Designing a nanobody against a fungal phosphorelay intermediate protein

A largely helical surface that mixes oily side chains with polar and charged ones sets a binder two tasks at once. It must fit the oily groups closely enough to exclude water, and it must offer a partner to the polar groups it buries. Our target, a phosphorelay intermediate protein from Dikarya, or possibly one domain of it, presents such a surface.

Target sequence: MTTLESLPEDVIDIEVFGQLLEMDEEDEREFSQSLVWNYFEQAESTFASMDTALAEKNLQELSTLGHFLKGSSAAVGVIKVRDSCEAMQHYGKQFDADADSPIDEETALSKLTQRLSSVKEEYREAEKVLRTFFGA

Starting nanobody: EVQLVESGGGLVQAGGSLRLSCAASGFTLSGNLTTWYRQAPGKEREWVAAILTGDLTRYADSVKGRFTISRDNSKNTVYLQMNSLKPEDTAVYYCNVGILGGDVDDYNYWGQGTQVTVSS

The predicted pose of the binder on its target:
């Protein structure tokens, strides 16, 4: 079994992820693996919903979806997706948290378009790491 | 609006039983992780039991064999059946929905909890 300490700490928050592993029976990972696979399904469904919301220019829905996936990603310890979703949550409210400034609708849609593309890449990185961890 | 309401707590003698309920509104419990936590005065919150899709359940060592978590999807409610209660089980019991019930401010955790007091 891959050890917790072998996970890349810039991708996976090992303190958070380790708490999920505590729910497993001794020397097995069936429960934690099921939790992580549930997260994969939620993330992929959410990305599909974000694609639809972006095509409809629905900033409110993008903010809601970003907030949801931020929470799910935080709970598993998927750092980059959590952070990207937080930024997207704010872009959907027409705010750029890094610049600490409001942005207009056109700018928000442009930032959301770029961030949705990069968060999918960040997700695929985390997915690969976690599948390798569980041997799947 | 997402809301979780815990109920079923009370005062019970050691060796007795209680059944806690966690009723959800605004979203569906099936397909999500539901976790019971408890917090005794002066102690950190600890997880007690969890139920995931496909009827996978897990229990903290301190409650294994005494507590049973279950879900009734038709009532959108998760239950915690607590048997053979001990004074050490005295705590406020909280339910949480999400993968772990993390730190998010508007999604994973609702309600005031329900008090369970076990007298010797």

All structures and outcomes here are computed predictions, and none comes from an experiment. Numbering runs sequentially along each chain and follows no antibody scheme. Edits always refer to the binder, whose variable loops are CDR1, CDR2 and CDR3. Each design is made from, and compared with, the parent sequence, meaning the best one so far.

1. A50W+Y107V enlarges a CDR2 side chain and shrinks one in CDR3. The starting binder has no reliable placement on the target, so neither Ala50 nor Tyr107 has known contacts. Carrying both edits, the binder is predicted to bind worse than the parent sequence. It still finds no settled position, which leaves the loss unexplained, and the pair is dropped.

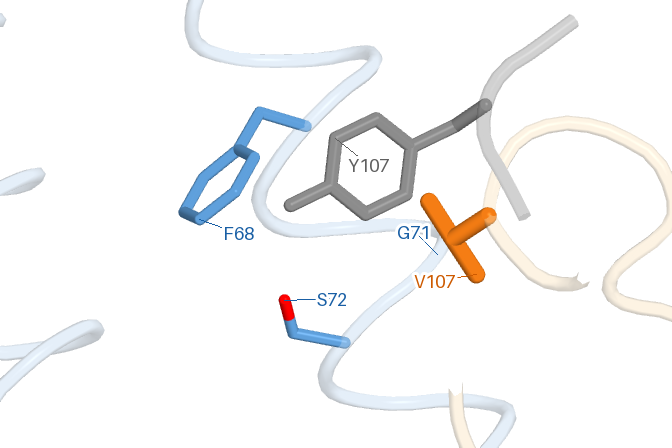
Y107V near target Phe68, Gly71 and Ser72, with the old side chain gray, the new one orange and target residues blue. These views use one predicted model apiece and draw its polar contacts as dashes; the text counts only contacts that most of the models share.

2. L52H puts a polar ring in place of CDR2's Leu52, whose contacts are likewise unknown. The predicted outcome is essentially no change in affinity. The placement remains uncertain, so we learn little about this position, and leucine stays.

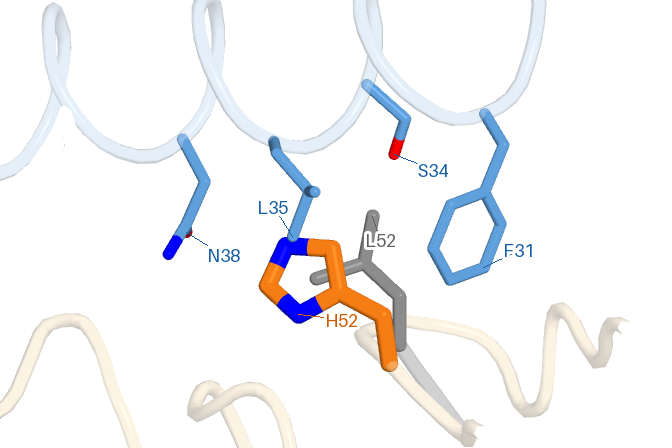
L52H near target Phe31, Ser34, Leu35 and Asn38.

3. G98R adds a long, positive side chain to CDR3 at Gly98, which has no assignable contacts. Against the parent sequence, it likely wins on binding by a large margin, and the binder now has a definite pose. Arg98 hydrogen-bonds to the target's Gln19 and the backbone of Ala75, while packing against Leu20 and Ala75. Arginine seems suited to this mixed patch because its hydrocarbon stem can cover oily groups while its tip donates hydrogen bonds. The edit is carried forward.

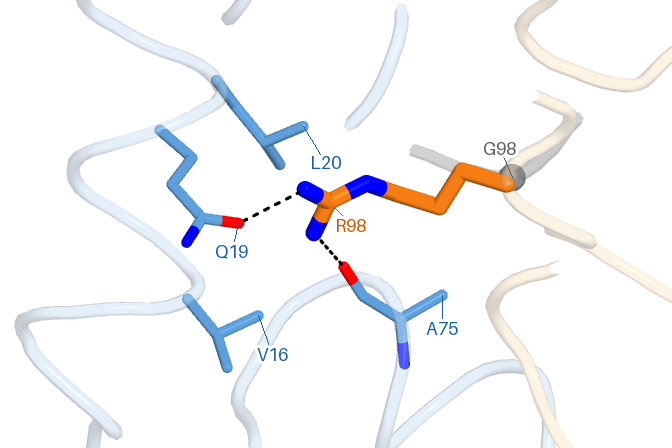
G98R near target Val16, Gln19, Leu20 and Ala75, with the two binders superimposed.

4. L100Y changes CDR3's Leu100, which rests against target Leu35 and makes a backbone hydrogen bond to Ser72. The variant's affinity probably sinks below that of the parent sequence. Tyr100 covers target Leu35, Ala75 and Val76, the bond to Ser72 passes to binder Gly101, and binder Leu33 gains contact with Leu35. These contacts do not explain the loss, though burying a hydroxyl among oily groups may be costly. Leu100 stays.

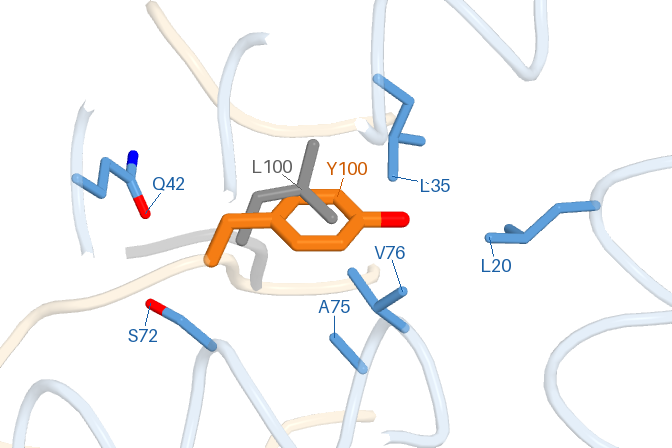
L100Y near target Leu35, Ser72, Ala75 and Val76.

5. T53N+R98L alters CDR2's Thr53, which has no lasting target contact, and Arg98, which engages target Gln19, Leu20 and Ala75. With this pair, the binder is expected to bind worse than the parent sequence. Asn53 gains a hydrogen bond to target Asn38, but Leu98 only grazes Leu20 and Ala75, and binder Asp103 no longer packs against target His67. Losing arginine's reach and hydrogen bonds is a plausible cause, although the two effects cannot be separated. Neither edit is kept.

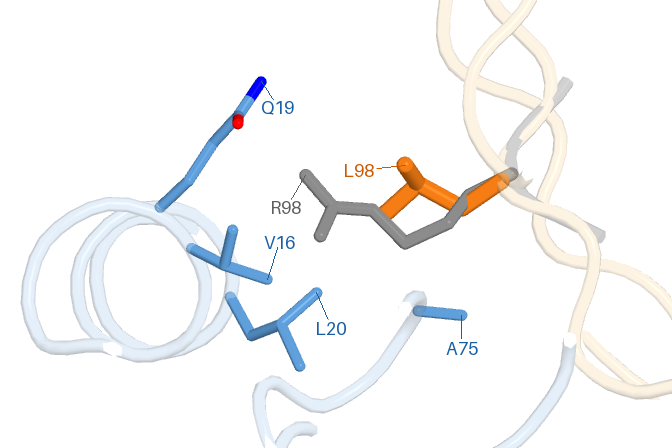
R98L near target Val16, Gln19, Leu20 and Ala75.

6. L52F enlarges Leu52, which in the present pose lies against target Phe31 and Leu35. The prediction is a gain of affinity. Phe52 keeps both contacts and extends to target Asn38, while binder Leu33 gains contact with Leu35 and binder Leu100 loses it. The broad ring probably covers this helical surface more fully. The edit joins the parent sequence.

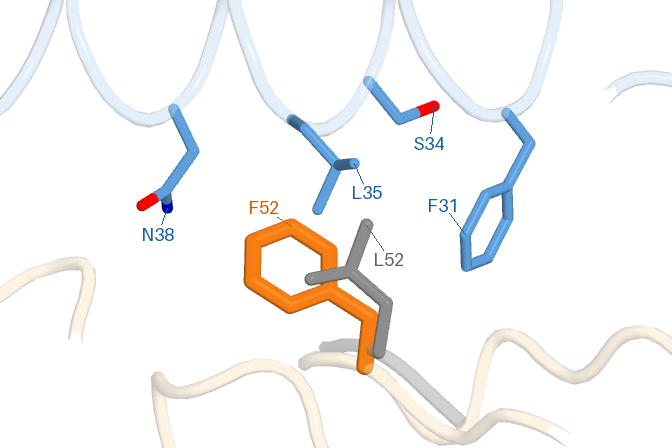
L52F near target Phe31, Ser34, Leu35 and Asn38.

7. L33Y replaces CDR1's Leu33, which sits against target Met23, Phe31 and Leu35. Against the parent sequence, it likely loses heavily on binding. The binder no longer has a dependable pose, so there are no new contacts to read. Tyrosine may fit poorly into the space that leucine fills, and Leu33 stays.

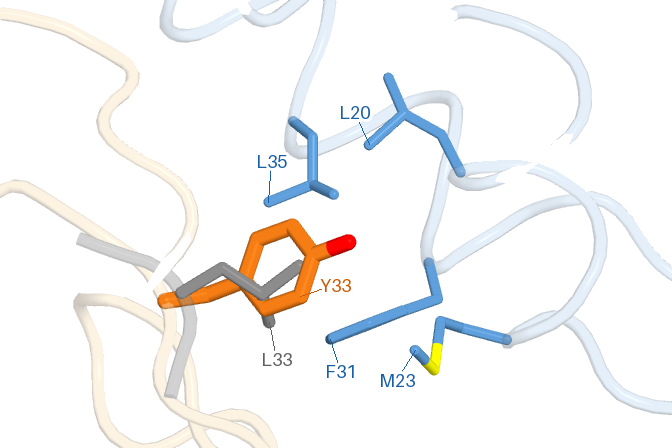
L33Y near target Leu20, Met23, Phe31 and Leu35.

8. L100F+D103L changes two CDR3 residues. Leu100 touches target Ala75 and bonds through its backbone to Ser72, while Asp103 packs against and hydrogen-bonds to target His67. The variant's affinity probably rises above that of the parent sequence. Phe100 covers target Leu35, Ala75 and Val76, with a backbone hydrogen bond to Gln42, and Leu103 spreads over Thr64, His67 and Phe68. The added oily contact appears to outweigh the loss of aspartate's hydrogen bond and of a salt bridge between binder Arg58 and target Glu30. Both edits are carried forward, and neither can take the credit alone.

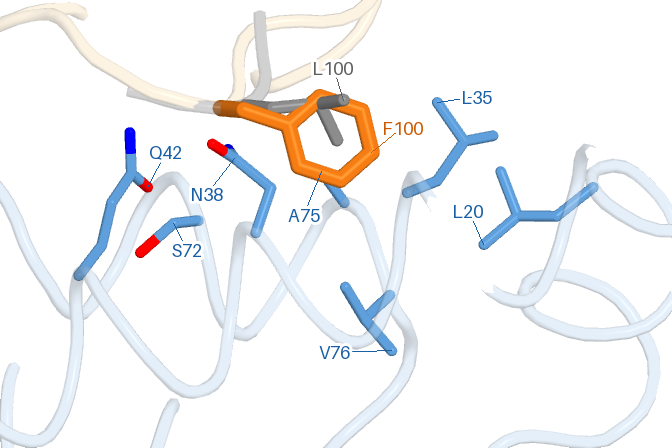
L100F near target Leu35, Gln42, Ser72, Ala75 and Val76.

9. L33I swaps Leu33, now touching target Phe31 and Leu35, for its isomer. Carrying this edit, the binder is predicted to bind far worse than the parent sequence. Ile33 keeps Leu35 but loses Phe31, and binder Phe100 loses Leu35. Binder Arg58 regains its salt bridge to target Glu30 and Gly101 bonds to target Ser72, apparently without compensating. Isoleucine branches closer to the backbone than leucine, so shape probably matters here as well as oiliness. The edit is dropped.

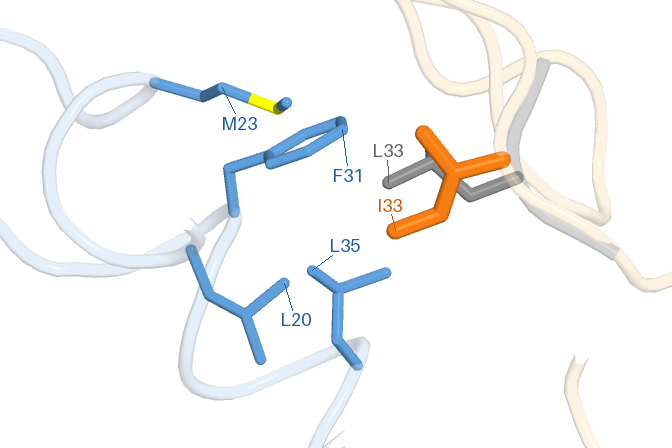
L33I near target Leu20, Met23, Phe31 and Leu35.

10. L33Y is now made in the parent sequence containing Phe100 and Leu103, where Leu33 contacts target Phe31 and Leu35. The predicted outcome is a large loss of affinity. This time a pose survives, with Tyr33 against target Met23, Phe31 and Leu35, and binder Gly101 bonded to Ser72. The contacts alone do not account for the loss, but either the ring or its hydroxyl could be hard to accommodate. Leucine is retained.

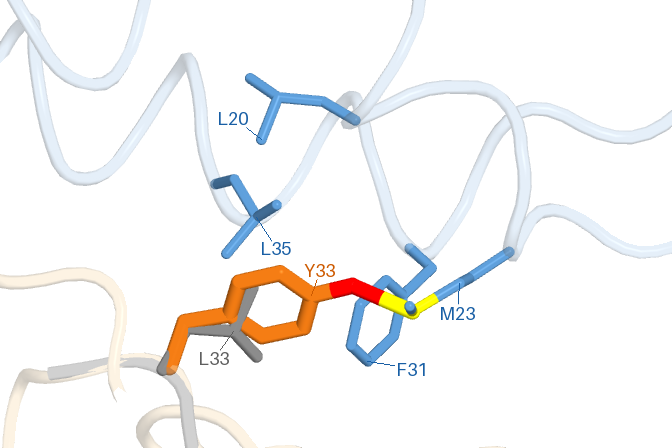
L33Y near target Leu20, Met23, Phe31 and Leu35.

11. L33F offers a ring without the hydroxyl, again replacing the leucine that touches target Phe31 and Leu35. Against the parent sequence, it likely loses on binding by a wide margin. Phe33 keeps both contacts and adds target Leu20 and Met23, and binder Gly101 again bonds to Ser72. Tyrosine's hydroxyl is therefore unlikely to be the whole problem. Together with the isoleucine result, this suggests a space matched to leucine's shape, where touching more residues need not mean fitting better. Leu33 stays.

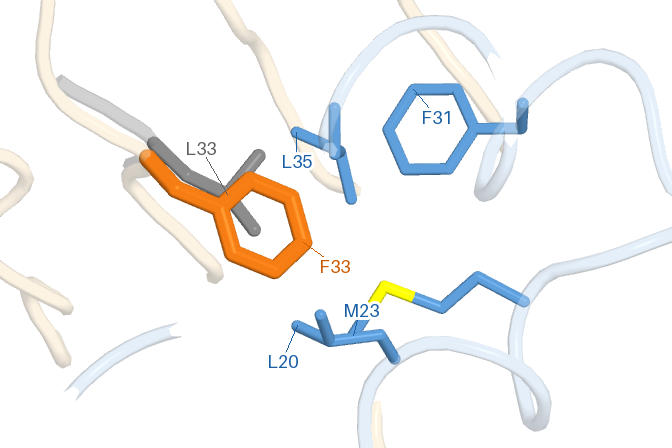
L33F near target Leu20, Met23, Phe31 and Leu35.

12. T35N changes CDR1's Thr35, which packs against target Met23. The variant's affinity probably falls below that of the parent sequence. Asn35 makes only glancing contact with Met23, although binder Ala50 now meets target Phe31. Threonine's methyl group presumably suits methionine better than a polar amide does, and Thr35 is kept.

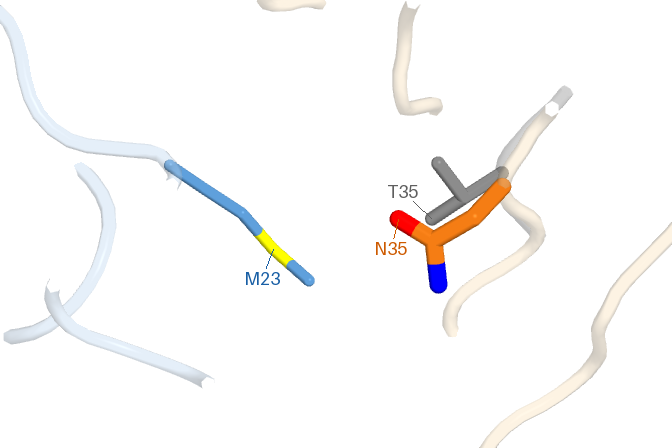
T35N near target Met23.

13. L56I+R58G alters two CDR2 residues that both touch target Phe31. Arg58 also hydrogen-bonds to the backbone of target Met23 and forms a salt bridge with Glu25. Carrying the pair, the binder is expected to bind worse than the parent sequence. Ile56 still meets Phe31, as binder Ala50 now does, but Gly58 hardly reaches it and makes neither polar interaction. Removing arginine is the likelier cause, though this design does not isolate it. Both edits are dropped.

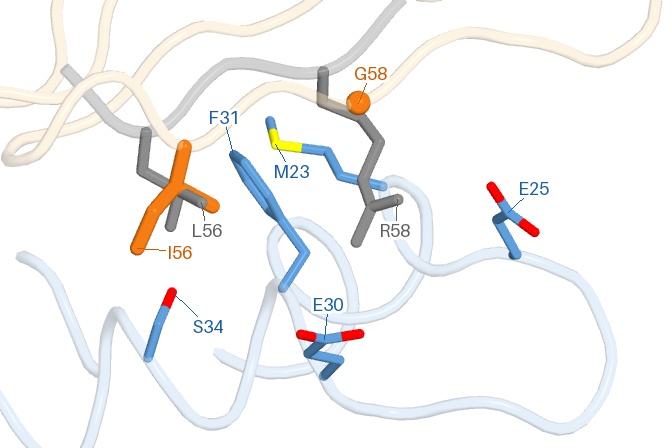
L56I+R58G near target Met23, Glu25, Glu30, Phe31 and Ser34.

14. R58K substitutes another long, positive side chain for the arginine that engages target Met23, Glu25 and Phe31. The prediction is little or no change in affinity. Lys58 keeps the Glu25 salt bridge and packs against Met23 and Phe31, and binder Ala50 also touches Met23. The hydrogen bond to the Met23 backbone is gone, which suggests that charge and reach matter more than that bond. With no clear gain, Arg58 stays.

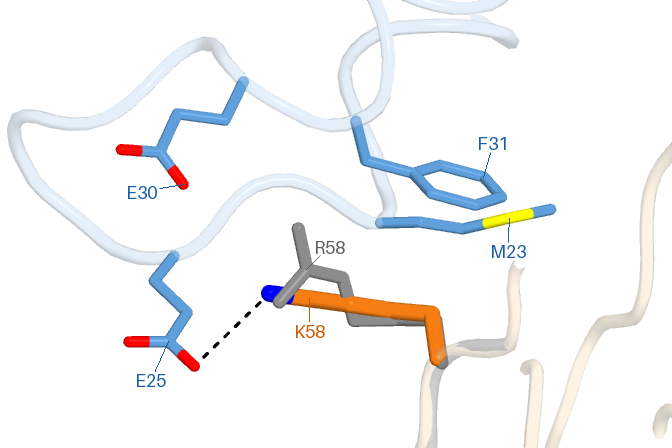
R58K near target Met23, Glu25, Glu30 and Phe31.

15. G101A adds a methyl group to CDR3's Gly101, which only brushes target Gln42 and Phe68. Against the parent sequence, it likely wins on binding. Ala101 packs against Phe68, probably filling a small gap beside the ring, and it may also make the loop less flexible. The edit is carried forward.

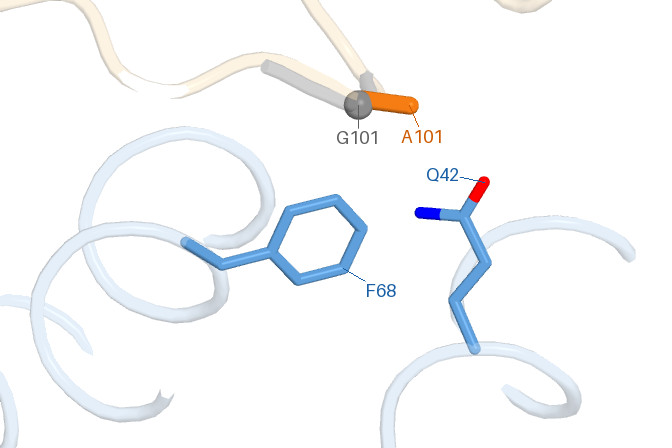
G101A near target Gln42 and Phe68.

16. F100N replaces Phe100, which packs against target Leu35 and Val76 and makes backbone hydrogen bonds to Gln42 and Ser72. The variant's affinity probably sinks far below that of the parent sequence. Asn100 holds no consistent target contact, and binder Leu103 loses its packing against target His67. A small amide seems unable to fill this oily site, and without that anchor the backbone bonds may not hold. Phe100 stays.

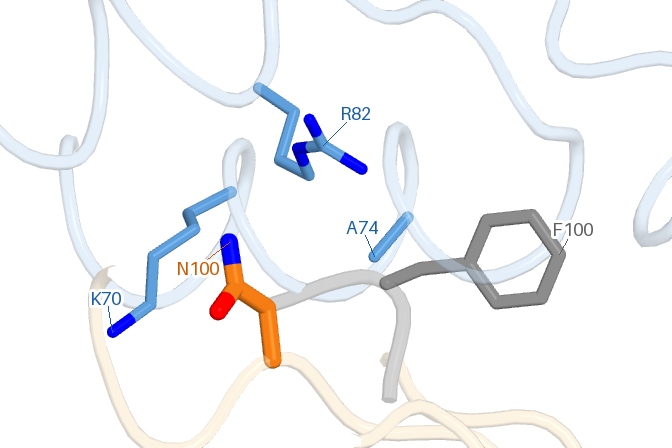
F100N near target Lys70, Ala74 and Arg82, with the two binders superimposed.

17. L33R+Y107E introduces charges at Leu33, which touches target Phe31 and Leu35, and at CDR3's Tyr107, which covers target Val16, Ala74 and Ala75. Carrying both edits, the binder is predicted to bind far worse than the parent sequence. No reliable pose remains. Either charge could be costly against an oily patch, so the blame cannot be divided, and neither edit is kept.

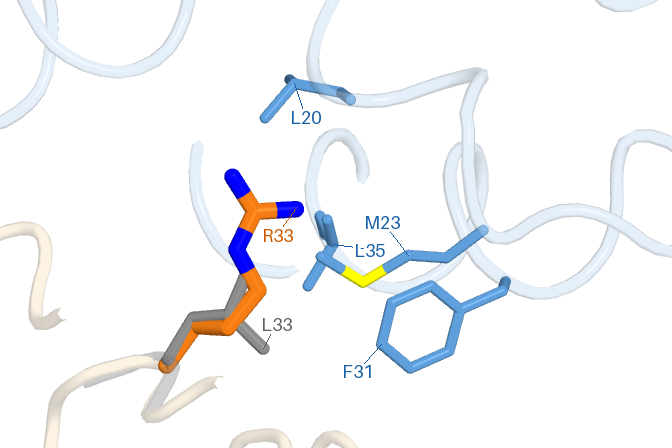
L33R near target Leu20, Met23, Phe31 and Leu35, with the two binders superimposed.

The best design overall is design 15, which carries L52F+G98R+L100F+G101A+D103L. It has a confidently modelled interface and is predicted to bind far better than the starting nanobody.

Final sequence: EVQLVESGGGLVQAGGSLRLSCAASGFTLSGNLTTWYRQAPGKEREWVAAIFTGDLTRYADSVKGRFTISRDNSKNTVYLQMNSLKPEDTAVYYCNVRIFAGLVDDYNYWGQGTQVTVSS

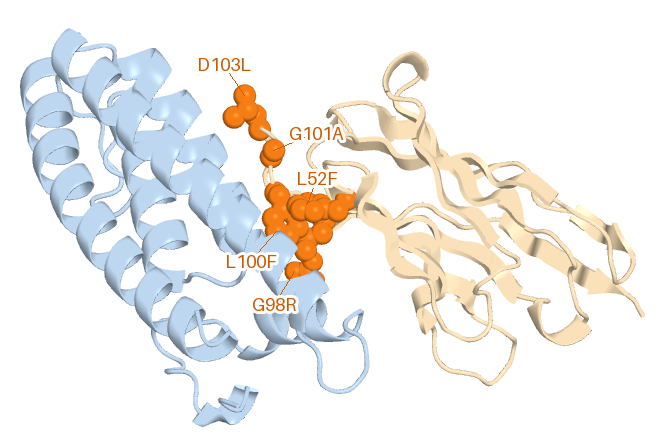
The final complex, with the target pale blue, the binder pale orange and the side chains that differ from the start shown as orange spheres.

For this target, the predictions favor closely fitted oily side chains, supported by a few long, positive ones. In CDR3, they favor arginine at binder position 98, reaching target Gln19, Leu20 and Ala75, and phenylalanine at 100, against Leu35 and Val76. Alanine at 101 and leucine at 103 cover target Phe68, with the leucine also reaching Thr64 and His67, although its benefit is seen only together with Phe100. Binder Tyr107 covers target Val16, Ala74 and Ala75, but is never edited alone.

Around target Met23, Phe31 and Leu35, the predictions favor leucine specifically at binder position 33, threonine at 35 and phenylalanine at 52. Position 58 takes arginine or lysine to pair with target Glu25, which also forms a salt bridge with the binder's framework Lys64. The predictions argue against rings or isoleucine at 33, asparagine at 35 or 100, and tyrosine at 100. Less certainly, since the evidence comes from paired edits, they also argue against charges at 33 and 107 and against removing the long, positive side chains at 58 and 98.